Student: The target is YncA, an L-amino acid N-acyltransferase from Oscillospiraceae. Its site combines a helix face, neighbouring loops and a patch of strand.

The target sequence is: MTLREAAVGDLDSLLHLYLHLHETALPPEGEGLRAAWRQLLDDPGCHLIAVEEEGCILASCTCYLLPNLTRGARPFALVENVVTHPAHRRRDCATACLRRAEEIARRAGCYKIMLMSGARDEGTLSFYREAGFDSGEKTAFIRRL

The starting minibinder, 90 residues long, is: MKEKDKKKLEKFVKELKKEGFKVEEAKVKEFQVLKGGLKYPISLLTAVVTKEVKGKKGKEEKRVTLRYFADFKISIKEFIRRQIERLESE

Backbone model:
């Protein structure tokens, strides 16, 4: 099991993996997708983390480092798109992604690392709590655009 | 290229042309995923296409790369319909 950041050739494998985040969502496409992919790969504040085994991507998360003027001008990290190929081993792979994201965030001087989950099942909630995330500290507000 | 992938690619191109797309390039890309310790091949149908669409700013010709994963739950026809709808809403 190899933990690495995504490379230019990983787009299709990552898109296929993302089907497991939003089963009914259409695959991304078009000129906007290619521009977004390049932007993510070129952004030093964006770390697209992947778990690989035998040339296959098993899990991923995206760690954004966000500039900030409060908290002594320390940045903070936001993790999105935590996903594992549907298998018993998803917890080990996703844990590795989150630990790498935390390591990156600490090296960058972040004062916190955060994520948001729409999941309500105890298995998923327990997973994030065991990874060190607290769900009771803040309230999230979302507006769809 | 496997025969079933060739048939799926031909169906993908046929349905695109029926919906008014000009198809510049169409191909199958295969990659592996692990599931339960076993490698599982996944095929991706891609096509570089152009189509005249009627968007919010009037008619324009759009060139896009479409990606259809062969294990996707949505049929090729339904996928294409949704892509047209998205292009017209942009």

How do they fit together?

Tutor: The binder presents three strands, a loop and its second helix to the site. Every structure and outcome here is computed, with no laboratory measurement behind it. We compare each candidate with the baseline, meaning the best design so far.

Student: Does Arg67→Gln hurt the binder's predicted binding?

Tutor: Yes, it hurts predicted binding badly. Arg67, on the binder's third strand, forms a salt bridge with target Asp12, although it also lies near the like-charged target Arg34. Glutamine removes the charge, and the candidate has no reliable pose. The attraction probably matters more than the repulsion.

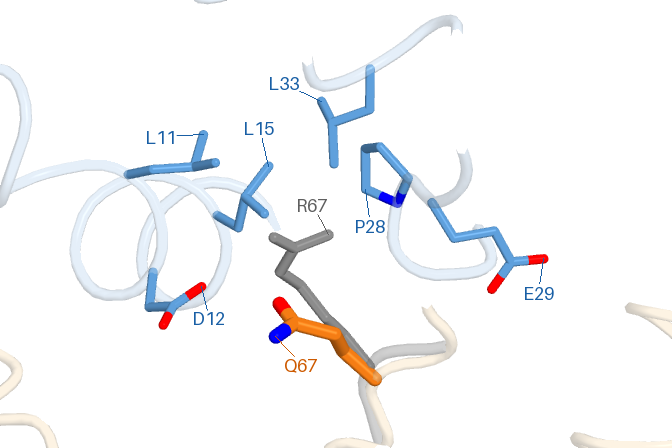
Arg67→Gln laid onto the baseline pose, with the old side chain gray, the new one orange, and target residues including Asp12 and Leu15 blue. Throughout, dashed lines are the polar contacts of just the one model drawn; some don't hold up in repeat predictions, and the text doesn't count them.

Student: Briefly, what does Phe31→Leu do to predicted binding?

Tutor: It improves it, so this becomes the baseline. On the first strand, Phe31 rests against target Ser13 and His16, while leucine touches Asp12 and His16. Elsewhere, binder Arg86 gains a hydrogen bond to the backbone of target Pro27. A smaller hydrophobic side chain may let the binder settle better against the target helix.

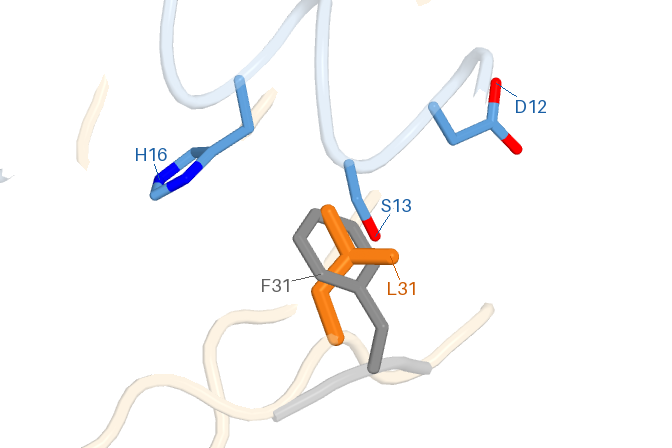
Phe31→Leu beside target Asp12, Ser13 and His16.

Student: Can the Phe69→Arg candidate be expected to out-bind the baseline?

Tutor: No, it falls far short in the prediction. Phe69, on the third strand, lies against target Leu15, His16, Leu19 and Pro27, a largely nonpolar surface. Arginine gives no dependable pose, plausibly because its charge is costly to bury there.

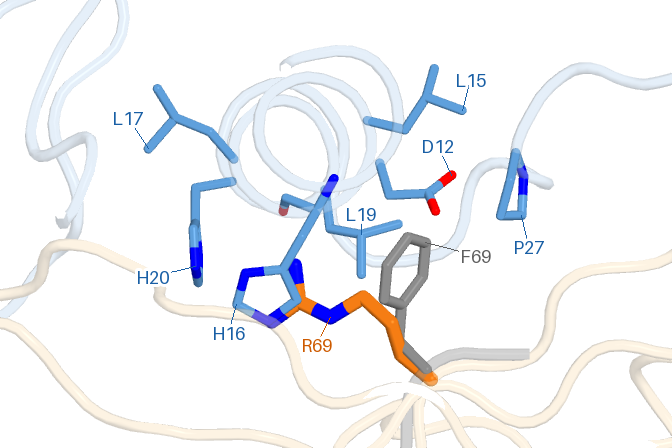
Phe69→Arg overlaid on the baseline pose, near target Leu15, His16, Leu19 and Pro27.

Student: Does Phe69→Gln hurt modelled binding?

Tutor: Yes, severely, and the binder's placement becomes uncertain. Glutamine is neutral, so charge alone cannot explain both results at this position. More likely, that patch needs the broad hydrophobic face of the ring, which neither polar replacement supplies.

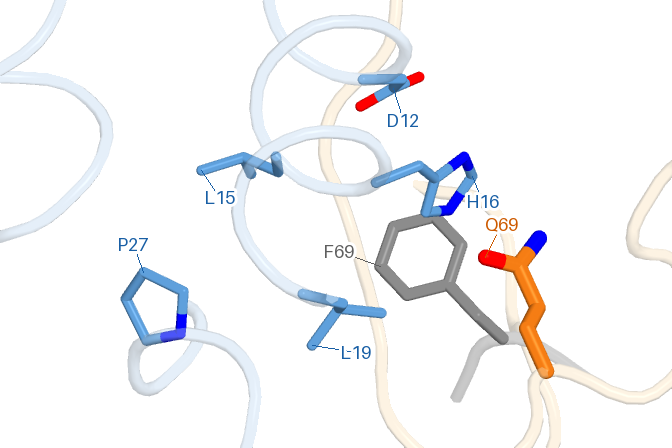
Phe69→Gln with target Leu15, His16, Leu19 and Pro27.

Student: In brief, Arg67→Met and predicted binding?

Tutor: It impairs it greatly. In this baseline, Arg67 pairs with target Asp12 and also leans on target Leu15. Methionine could in principle keep the nonpolar contact, but it cannot form a salt bridge, and no trustworthy pose emerges. A long, flexible side chain is apparently not enough.

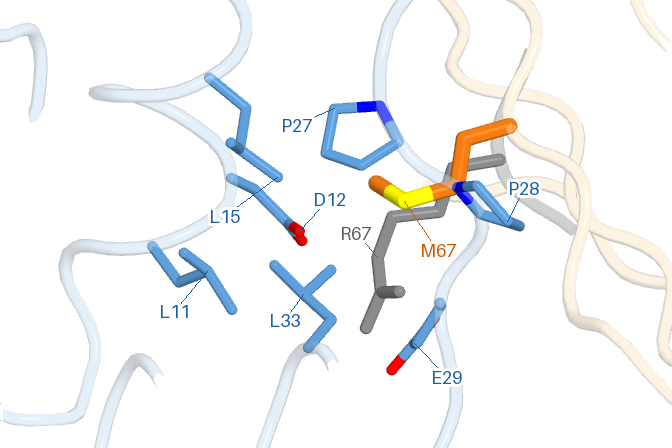
Arg67→Met near target Asp12, Leu15 and Glu29.

Student: Can Lys35→His out-bind the baseline in the prediction?

Tutor: No, it roughly ties, and Lys35 stays. Both side chains reach from the first strand to touch target Ala87, in a loop. That contact seems to have no special need for lysine's length or charge.

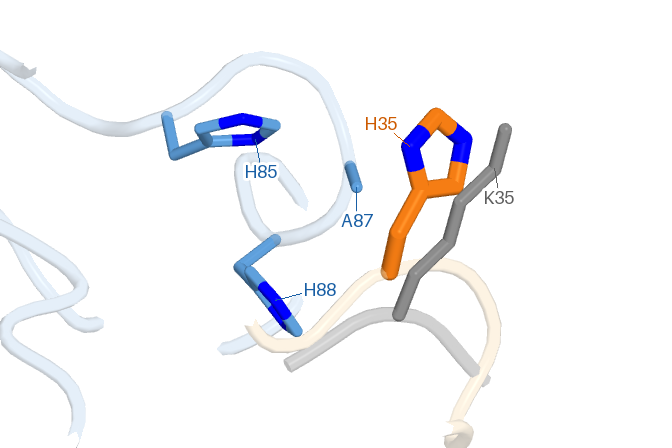
Lys35→His beside target His85, Ala87 and His88.

Student: Is Lys73→Asn predicted to hurt binding?

Tutor: Yes, heavily. Lys73 sits in a binder loop and has no consistent contact with the target, yet the asparagine candidate cannot be placed with confidence. The contacts do not explain this result.

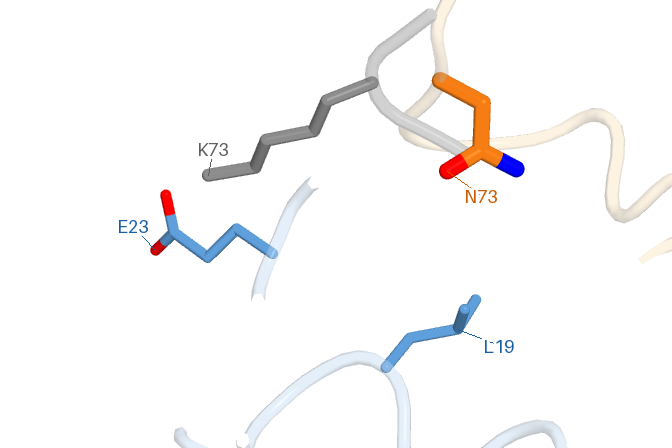
Lys73→Asn laid onto the baseline pose, with target Leu19 and Glu23.

Student: What about Leu34→Ile and computed binding?

Tutor: It impairs it sharply. Leu34, on the first strand, nestles among target Glu53, Cys56, Leu58 and His88, and its backbone hydrogen-bonds to that histidine. Isoleucine leaves no reliable pose. It is the same size but branches closer to the backbone, so shape probably matters here as well as hydrophobicity.

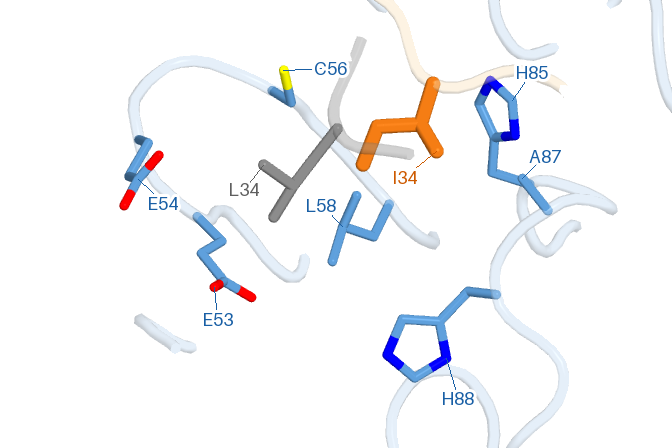
Leu34→Ile among target Glu53, Cys56, Leu58 and His88.

Student: Can Ile42→Tyr beat the baseline's predicted binding?

Tutor: No, it falls far below. Ile42, on the second strand, touches target His16, and with tyrosine there is no convincing arrangement of the complex. Binder Leu31, Phe69 and Asp71 already surround that histidine, so there may be no room for another large ring.

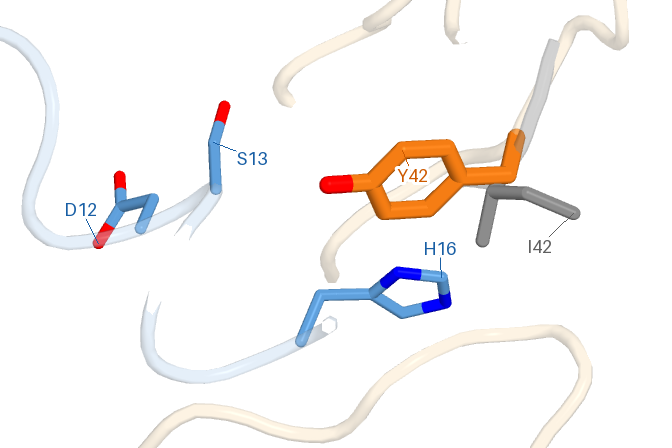
Ile42→Tyr superimposed on the baseline pose, near target Asp12, Ser13 and His16.

Student: Does Arg86→Tyr hurt predicted binding?

Tutor: No, it helps, and it joins Leu31 in the baseline. Arg86, on the second helix, touches target Leu26, hydrogen-bonds to the backbone of Pro27 and forms a salt bridge with Glu29. Tyrosine trades these for packing against target Pro27 and Pro28. Aromatic rings sit well on prolines, which may explain the gain.

The surroundings adjust too. Binder Val64 meets target Pro28, and binder Thr65 packs against target Glu29, with a hydrogen bond between their backbones. Meanwhile, binder Phe69 and Phe72 lose target Pro27, and binder Phe79 loses target Leu26.

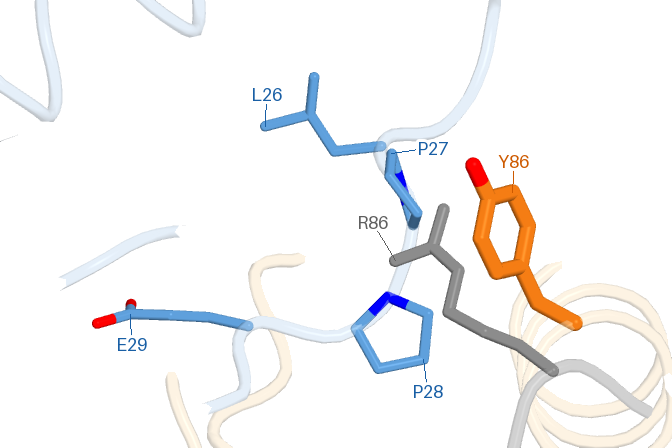
Arg86→Tyr along target Leu26, Pro27, Pro28 and Glu29.

Student: Briefly, Gln83→Tyr and modelled binding?

Tutor: It impairs it greatly. Gln83, also on the second helix, hydrogen-bonds to the backbone of target Leu26 and touches Pro28. Tyrosine only grazes target Glu29 and Gly30. Binder Phe79 gains target Pro27, but binder Ile42 loses target His16, and binder Val64 loses target Pro28 and Glu29. The ring seems unable to replace the amide's hydrogen bond and may unsettle the wider fit.

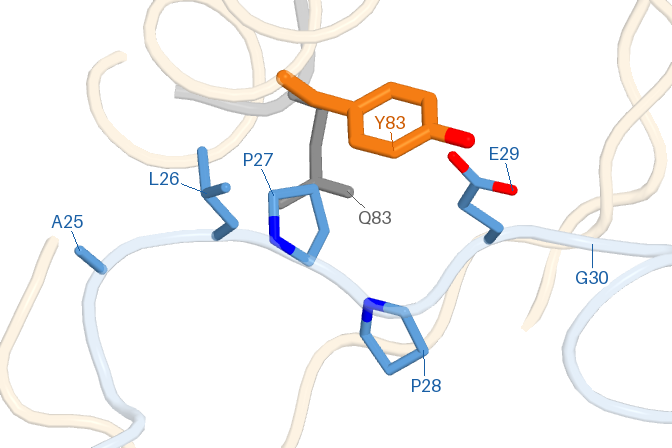
Gln83→Tyr beside the target stretch from Ala25 to Gly30.

Student: Can Arg67→Tyr be expected to out-bind the baseline?

Tutor: No, it is predicted to fall far short. Arg67 now forms salt bridges with both target Asp12 and Glu29, while still touching Leu15. Tyrosine yields no credible pose, presumably because it offers bulk but no positive charge to those two acids.

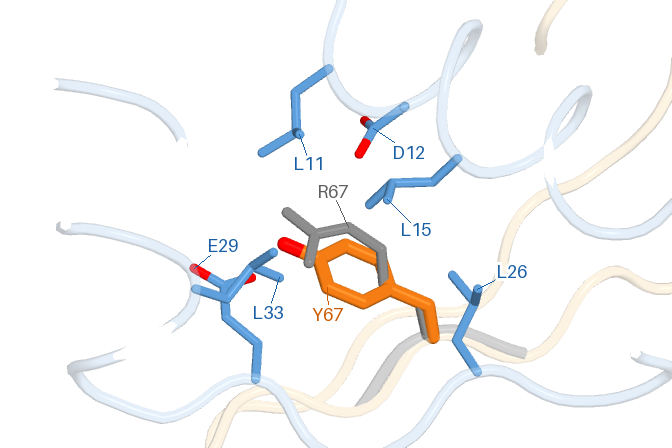
Arg67→Tyr overlaid on the baseline pose, near target Asp12, Leu15 and Glu29.

Student: Does Leu44→Ile hurt computed binding?

Tutor: No, it helps, and the baseline now carries Ile44 too. Both residues reach from the second strand to target Asp12. Around them, binder Leu31 moves from target Asp12 to Ser13, binder Val64 gains target Gly30, and binder Phe69 loses a contact with target Leu26. Isoleucine's branching generally suits strands, so the benefit may come from subtly reseating the sheet.

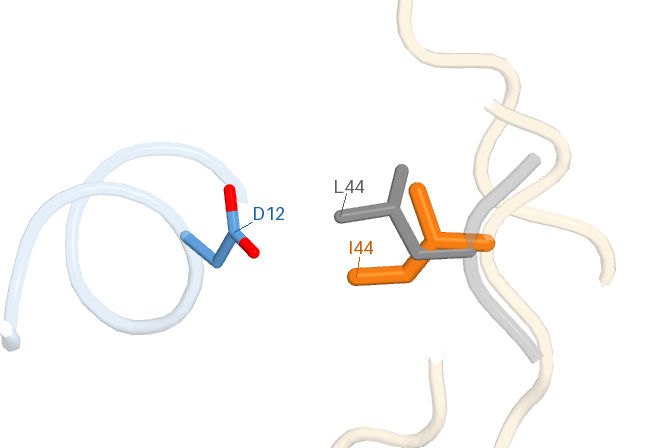
Leu44→Ile next to target Asp12.

Student: In short, what does Lys29→Gln do to predicted binding?

Tutor: It weakens it drastically. Lys29, on the first strand, makes the binder's other salt bridge to target Asp12. With neutral glutamine the pose is unresolved, which suggests that this aspartate is best served by both positive partners.

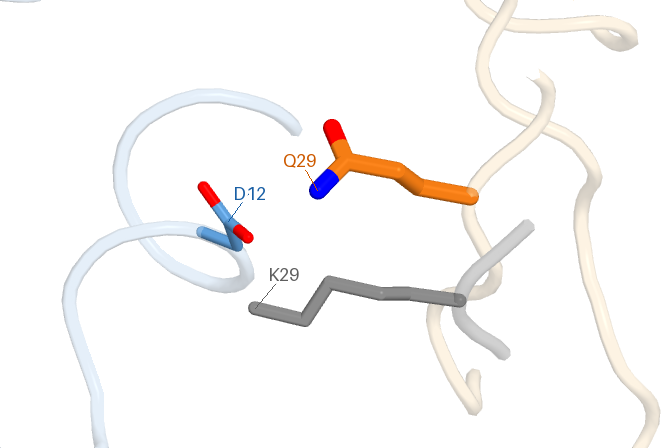
Lys29→Gln next to target Asp12.

Student: Can Leu34→Trp out-bind the baseline in the prediction?

Tutor: No, it falls short. Tryptophan keeps leucine's contacts with target Glu53, Cys56, Leu58 and His88, including the backbone hydrogen bond, and adds Glu54. Binder Lys35 also picks up target Ala87. These contacts do not account for the loss, though the larger ring may fit less comfortably.

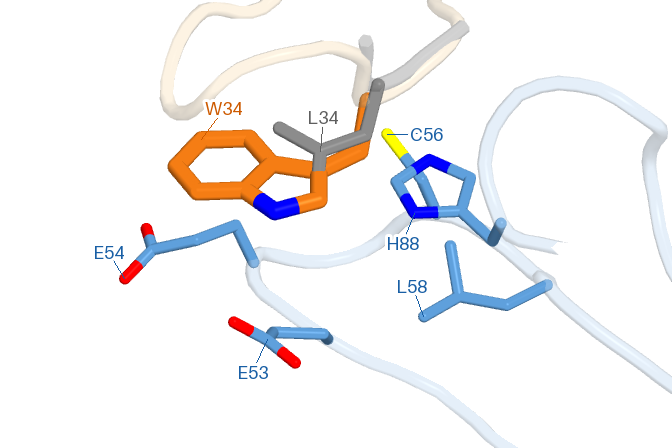
Leu34→Trp among target Glu53, Glu54, Cys56, Leu58 and His88.

Student: Does Arg67→Asn hurt modelled binding?

Tutor: Yes, by a wide margin. The salt bridges to target Asp12 and Glu29 disappear and the binder shifts. Asparagine instead touches target Gly55 and Cys56, hydrogen-bonding to the glycine's backbone. Binder Val64, Phe69 and Asp71 lose their packing against target Glu29, Leu15 and His16, respectively. As with the other replacements here, the likely lesson is that arginine's charge and reach hold the binder in position.

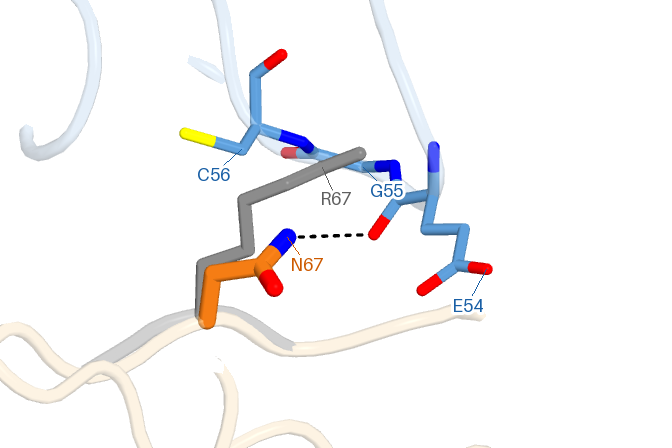
Arg67→Asn with the old binder laid onto the new pose, near target Glu54, Gly55 and Cys56.

Student: Which design comes out best overall?

Tutor: The one carrying Phe31→Leu/Leu44→Ile/Arg86→Tyr. Its predicted binding is far better than the starting design's, and its interface is modelled with confidence.

Its sequence is: MKEKDKKKLEKFVKELKKEGFKVEEAKVKELQVLKGGLKYPISILTAVVTKEVKGKKGKEEKRVTLRYFADFKISIKEFIRRQIEYLESE

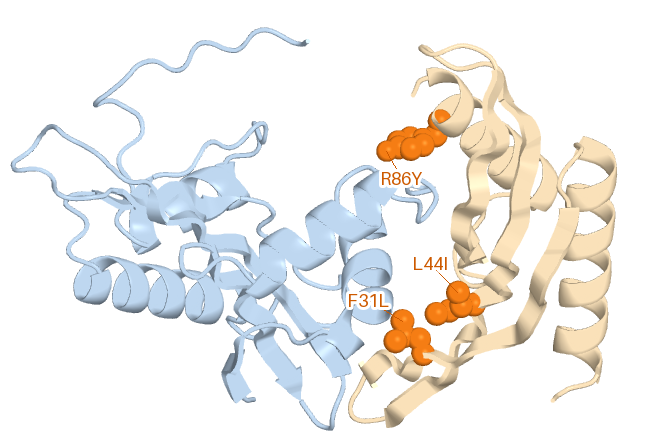
The whole final complex, with the target pale blue, the binder pale orange, and the side chains from Phe31→Leu/Leu44→Ile/Arg86→Tyr as orange spheres.

Student: So what does this target want from a binder?

Tutor: The predictions favor long, positive side chains facing its acids: binder Lys29 and Arg67 at target Asp12, with the arginine also reaching target Glu29. Along the target helix, they favor an aromatic ring at binder position 69, over target Leu15, His16 and Leu19, accompanied by the binder's compact hydrophobic Leu31, Ile42 and Ile44.

At the patch around target Cys56, Leu58 and His88, leucine is the best of the shapes tried at binder position 34. Along the target's proline-containing loop, the preference is for binder Gln83 to hydrogen-bond to the backbone and binder Tyr86 to cover the prolines. Binder position 35 accepts either lysine or histidine, whereas Lys73 is worth keeping despite having no steady partner.

The predictions argue against neutralizing binder positions 29 or 67, making 69 polar, or putting large rings at 34, 42 or 83. Even a conservative swap needs judging in its own setting, since leucine to isoleucine is favored at 44 and strongly disfavored at 34.